# Designing a minibinder against a Mycobacteroides recombinase

A tyrosine sits on a helix in the middle of this site, flanked by charged side chains and close to a patch of aliphatic ones. The target is a recombinase from Mycobacteroides, and the binder is a helical protein of 92 residues.

Target sequence: MTTVTYTRAAQSSSKEIAGQQALCRDLCQRRGWEIATEYVDNGYGAFAHRPAFEAMVKAIESGQIQRVVIDAAYRISRSLADMNVFLDLTETHGVEVAIAQQALNAR

Starting binder: MSELSEDEEEERVLRLIRELLKVMDELKKATSPQEKIRLEVRITFIIIELVTAPPRAKEKLKKKYKKDPEIREILEYLESPEAQKYKERFYQ

Every structure and binding outcome here is a computed prediction, not a measurement. Each design modifies the incumbent, meaning the best binder so far, and is compared with it.

## Design 1: V41A, I74V, Y91L

With V41A, I74V and Y91L, the binder is predicted to be poorer than the incumbent. Binder V41, on helix 2, rests against target A73, M83 and L87. Alanine only grazes that patch, probably leaving it underfilled. The binder also loses a faint contact from position 74 to target R107, and a backbone hydrogen bond from position 91 to target R78.

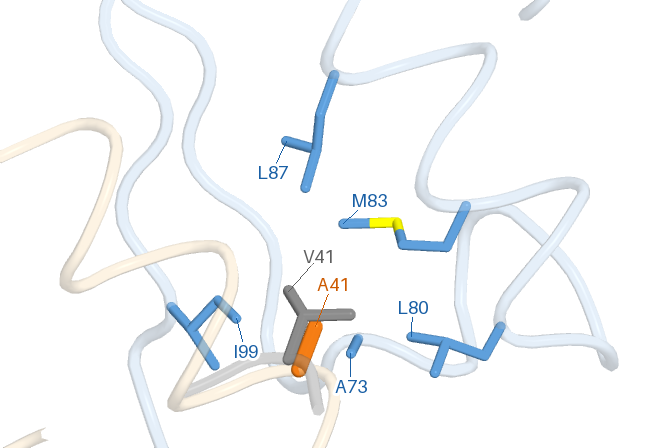
Binder V41A near target A73, M83 and L87, with the old side chain gray, the new one orange and target residues blue. In every panel, a dashed line is a polar contact in that particular model; only those that persist from model to model count as bonds in the text.

## Design 2: V41A, F45I, Y91R

In the V41A, F45I, Y91R variant, the modelled interaction is greatly weakened, and no reliable pose emerges. Binder F45, one turn beyond V41, normally spans target A73, Y74 (the central tyrosine), R78, S79 and L80. Shrinking both neighbors plausibly removes too much hydrophobic surface, though Y91R may contribute.

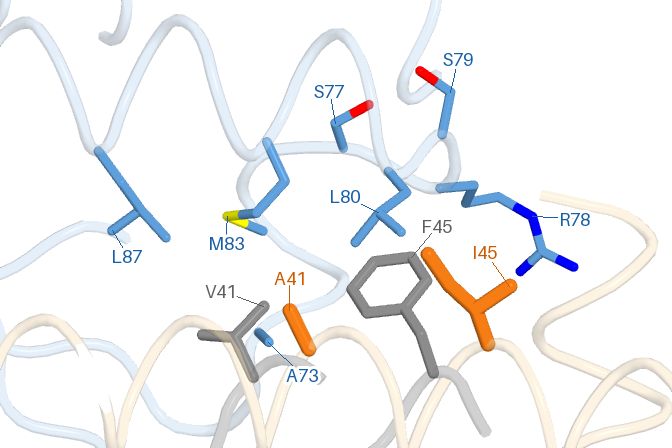
Binder F45I and V41A near target A73, R78, L80 and M83.

## Design 3: Q34K, I47M, R89M, Y91G

Next come Q34K, I47M, R89M and Y91G, and predicted affinity worsens. Binder K34 still leans on target E91, but forms no salt bridge. On binder helix 5, M89 trades a hydrogen bond to target Q101 for packing against target Y74. Binder M47 and G91 make no lasting contact, and binder T44 and Y86 come away from the tyrosine. These scattered losses may add up.

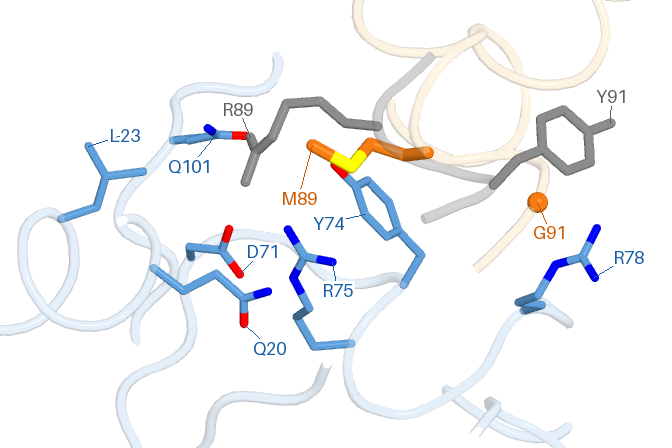
Binder R89M and Y91G near target Y74, R78 and Q101.

## Design 4: V41A, Y91L, Q92N

The computed effect of V41A, Y91L and Q92N is a reduction in binding. Binder A41 again only skims its patch. Binder L91 keeps the backbone bond to target R78 this time, but the shorter N92 loses the terminal glutamine's backbone bond to target A10 and its packing on target E16. V41A is a recurring suspect, although Y91L is also shared with design 1.

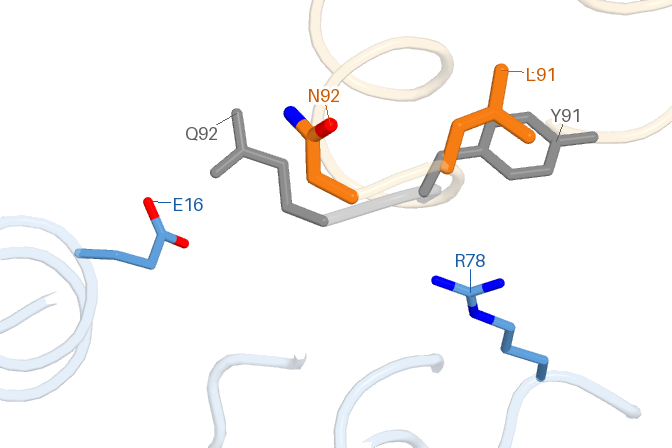
Binder Q92N and Y91L near target E16 and R78.

## Design 5: T44K, I47L, Y77I, F90Y

Calculations indicate that T44K, I47L, Y77I and F90Y together strongly disfavor the complex. Binder T44 fits against target A73 and Y74, whereas lysine reaches to the backbone of target Q101. Binder I77 cannot make tyrosine's hydrogen bond to the target A103 backbone. Binder L47 gains packing on target L104, and binder Y90 keeps its ring against target Y74 and R78. Lost packing at position 44 is one possible cause.

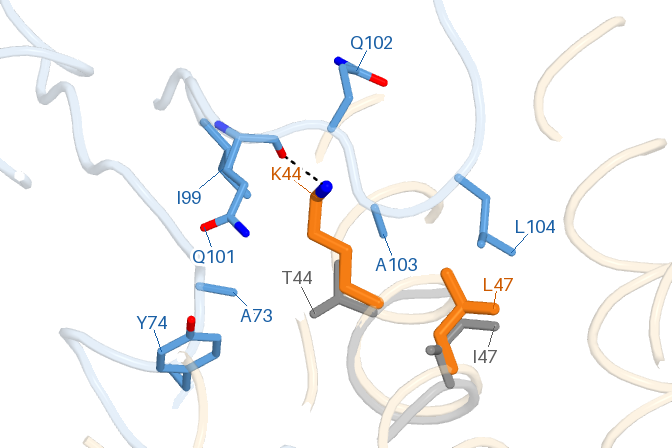
Binder T44K and I47L near target A73, Y74, Q101 and L104.

## Design 6: L20I, E73Q, Y77F, Y86W

Consider L20I, E73Q, Y77F and Y86W: predicted affinity stays about level, and the incumbent stands. The binder gives up the salt bridge from E73 to target R107, along with the hydrogen bonds from Y77 and Y86 to the target's Q101–A103 backbone. Both replacement rings still pack, and binder I20 settles against target L104. Nonpolar contact may be enough along this loop.

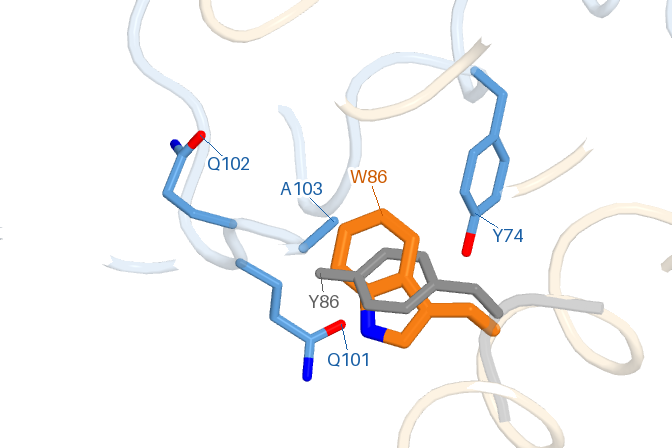
Binder Y86W near target Y74, Q101, Q102 and A103.

## Design 7: V41T, R42Q, F45K, Y86V

V41T, R42Q, F45K and Y86V give what is expected to be a much poorer binder, with no dependable pose. Binder R42 only brushed target L80, so the other changes are likelier causes. Threonine and lysine put a hydroxyl and a charge where the binder covered target L80, M83 and L87, while valine at 86 has far less reach than tyrosine.

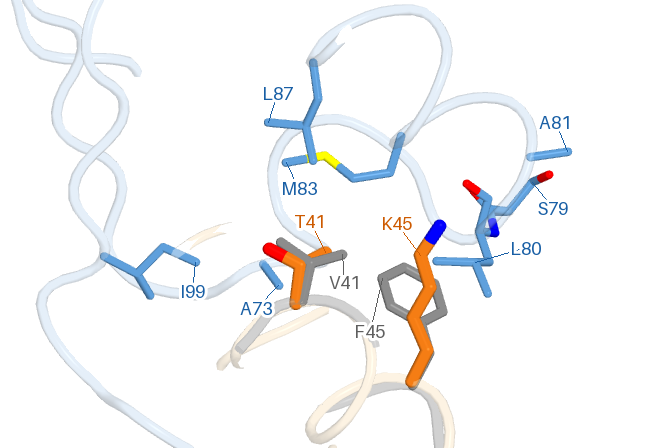
Binder F45K and V41T, overlaid on the earlier design's pose, near target A73, L80, M83 and L87.

## Design 8: M24R, I37V, Y86M

In the M24R, I37V, Y86M variant, the predicted interaction is strengthened. Binder R24, on helix 1, still packs against target L104. Binder V37 keeps target L87 and V97 but lets go of I99. Binder M86 retains only its packing on target A103, while binder Y77 and E82 now hydrogen-bond to the target L104 backbone.

A flexible methionine may let this loop settle differently, but the contacts do not clearly explain the gain. All three changes carry forward in the new incumbent.

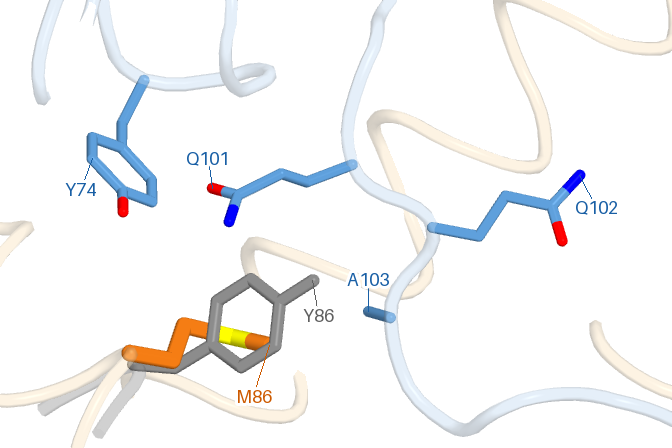
Binder Y86M near target Y74, Q101, Q102 and A103.

## Design 9: R24F, I43K, R89Q

With R24F, I43K and R89Q, computed affinity is maintained, so the incumbent stays. Binder R89 has been forming salt bridges with target E16 and D71 while lying close to the like-charged target R75. Glutamine drops both the attraction and the repulsion but still packs on target Y74. Binder F24 covers target L104 and A106, and binder K43 bonds to the target A103 and L104 backbone as the bonds from binder Y77 and E82 disappear. These trades seem to cancel.

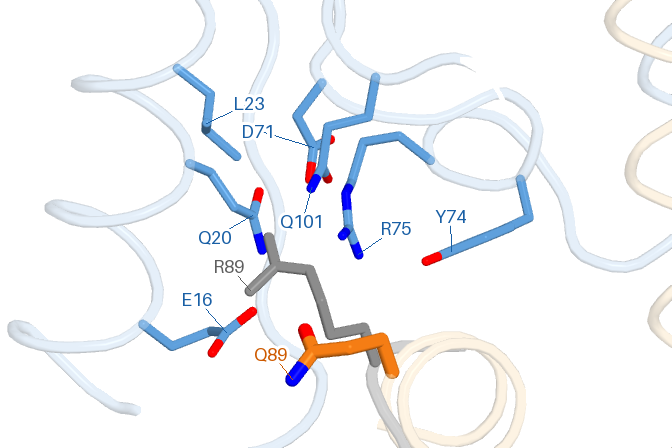
Binder R89Q near target E16, D71, Y74 and R75.

## Design 10: V41I, M86K, R89E

The modelled effect of V41I, M86K and R89E is a large reduction in binding, and the pose shifts. Binder I41 keeps valine's partners and adds target I99, but binder K86 loses target A103 and binder E89 hardly reaches target Y74. Binder L20 and R24 also leave target L104. The bulkier isoleucine could be displacing the helix, or the new charges could be responsible.

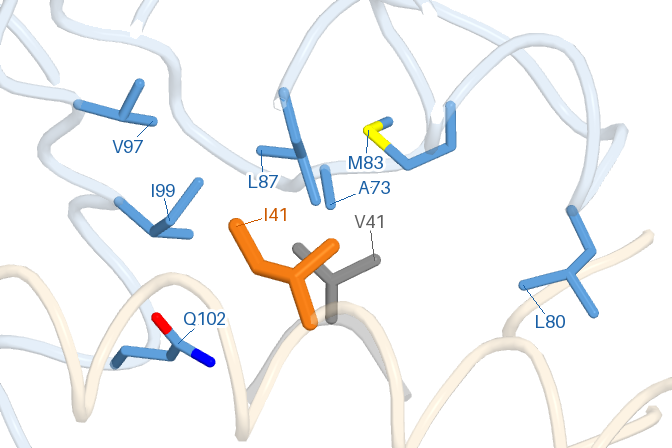
Binder V41I near target A73, M83, L87 and I99.

## Design 11: R24F, V41Q, F90D

R24F, V41Q and F90D are calculated to strongly disfavor complex formation, leaving no trustworthy pose. R24F appeared in design 9 without a net penalty, which points toward the other two. Glutamine brings a polar amide to the binder's contact with target M83 and L87, and aspartate removes the binder ring that lay against target Y74 and R78.

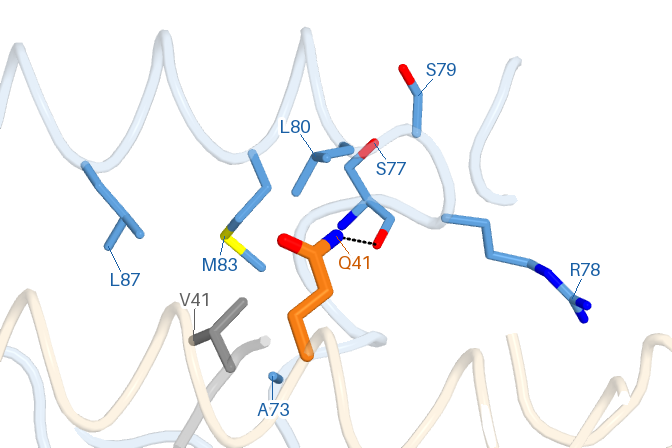
Binder V41Q near target A73, L80, M83 and L87.

## Design 12: E40T, I43P, R89K, F90L

Take E40T, I43P, R89K and F90L: predicted affinity is sharply lowered. Binder position 40 remains marginal. Binder K89 keeps the salt bridge to target E16 but not D71, and binder L90 keeps target R78 but not Y74. Proline may also distort binder helix 2, which would fit the neighboring T44 losing target A73 and F45 losing target Y74.

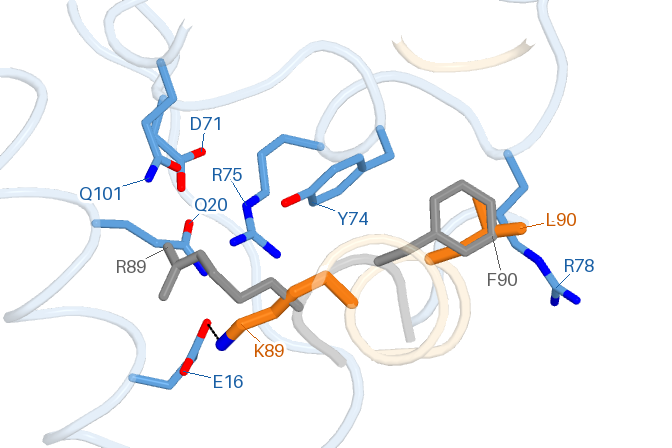
Binder R89K and F90L near target E16, D71, Y74 and R78.

## Design 13: V41E, T44L, R89Y, F90D

V41E, T44L, R89Y and F90D likely make a far poorer binder, and the model cannot place it with confidence. Burying binder E41 against target M83 and L87 should be costly. The other three changes all replace binder residues that touch target Y74, so the blame cannot be divided.

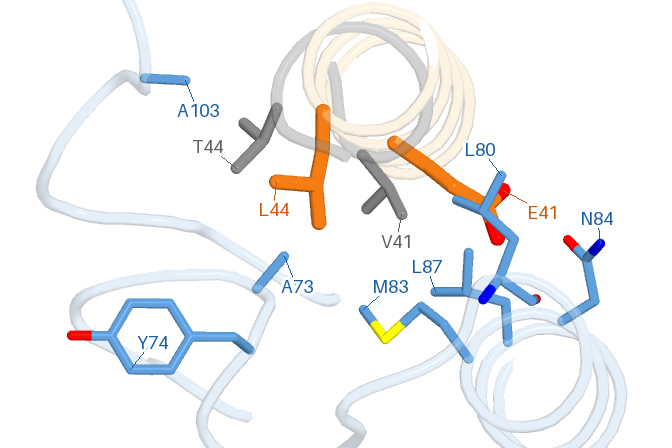
Binder V41E and T44L near target A73, Y74, M83 and L87.

## Design 14: L27K, E40Q, I47V, R89D

In the L27K, E40Q, I47V, R89D variant, the computed interaction is strengthened. Binder L27 had no stable partner, whereas lysine hydrogen-bonds to target Q102 and N105. Binder Q40 goes from a glancing contact to packing on target Q102 and bonding to the A103 backbone. Binder V47 largely withdraws from that loop.

Binder D89 forms a salt bridge with target R75 and a hydrogen bond with target Y74, although it sits near the acidic target E16 and D71. The new polar contacts plausibly outweigh that repulsion, but no change is tested alone. All four carry forward in the new incumbent.

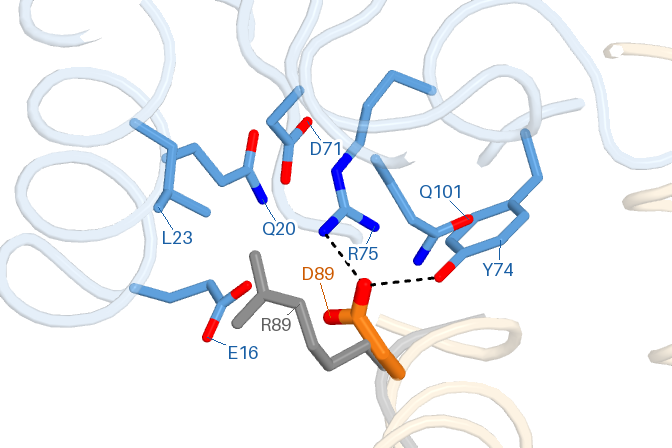
Binder R89D near target E16, D71, Y74 and R75.

## Design 15: I74V, M86K, D89E, F90I

With I74V, M86K, D89E and F90I, predicted affinity worsens greatly. Binder E89 preserves the bonds to target Y74 and R75, so its contacts do not explain the drop. Lost packing is more likely: binder V74 leaves target L104, K86 only brushes target Q101 and A103, and I90 swaps the ring's contact with target Y74 and R78 for a backbone bond to the latter.

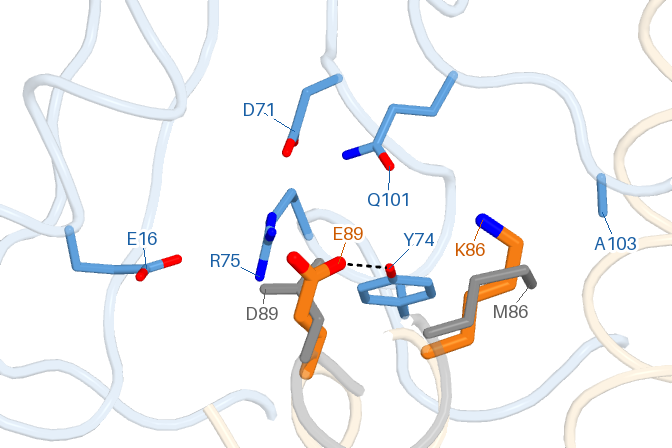
Binder D89E and M86K near target Y74, R75, Q101 and A103.

## Design 16: L20E, K27D, F45Q, Q92N

The predicted effect of L20E, K27D, F45Q and Q92N is a large reduction in binding. Binder Q45 bonds to the target R78 backbone and still touches L80, but no longer covers target Y74. Binder E20 leaves target L104, D27 loses the bonds to target Q102 and N105, and N92 loses its hold on target A10 and E16. A new hydrogen bond apparently cannot repay these combined losses.

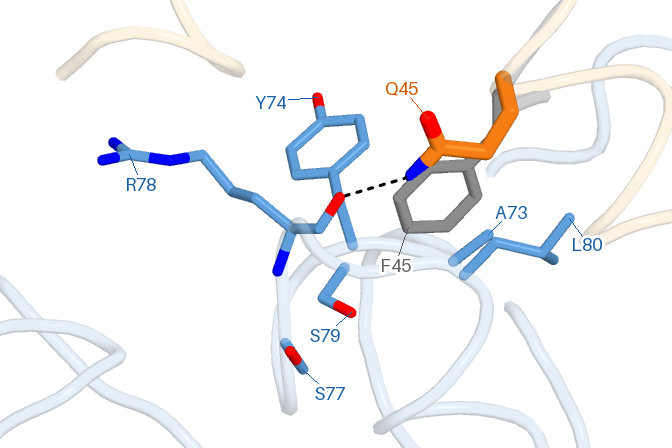
Binder F45Q near target Y74, R78, S79 and L80.

## What this target wants

Design 14 is the best overall, predicted to bind far better than the start. It carries M24R, L27K, I37V, E40Q, I47V, Y86M and R89D.

Final binder: MSELSEDEEEERVLRLIRELLKVRDEKKKATSPQEKVRLQVRITFIVIELVTAPPRAKEKLKKKYKKDPEIREILEYLESPEAQKMKEDFYQ

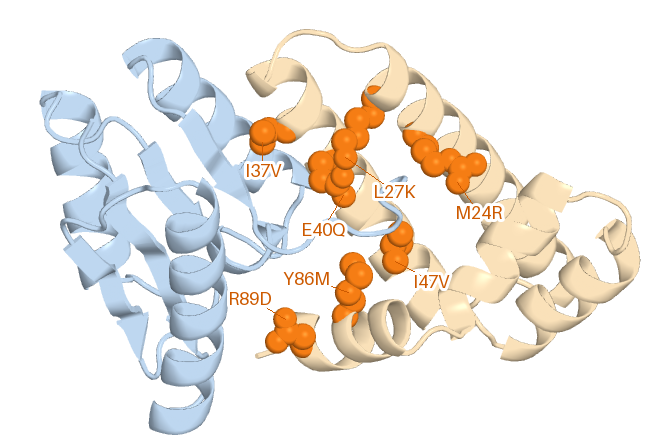
The whole final complex, with the target pale blue, the binder pale orange and side chains that differ from the start as orange spheres.

The predictions favor a hydrophobic core: binder V41 against target A73, M83 and L87, with binder T44, F45 and F90 around target Y74. Every design that replaces one of these fares worse, though always alongside other changes. Binder R38, never varied, adds salt bridges to target D88 and E91.

The target's Q101–N105 loop is more accommodating. The predictions favor packing from binder L20, I43, I74, Y77 and M86, with hydrogen bonds from K27 and Q40. At binder position 89, aspartate facing target R75 belongs to the best combination, but both glutamate designs do badly, so negative charge alone is no guarantee.

The models argue against resizing binder V41 or making it polar, losing the rings at 45 and 90, and placing lysine at 86 or proline in helix 2.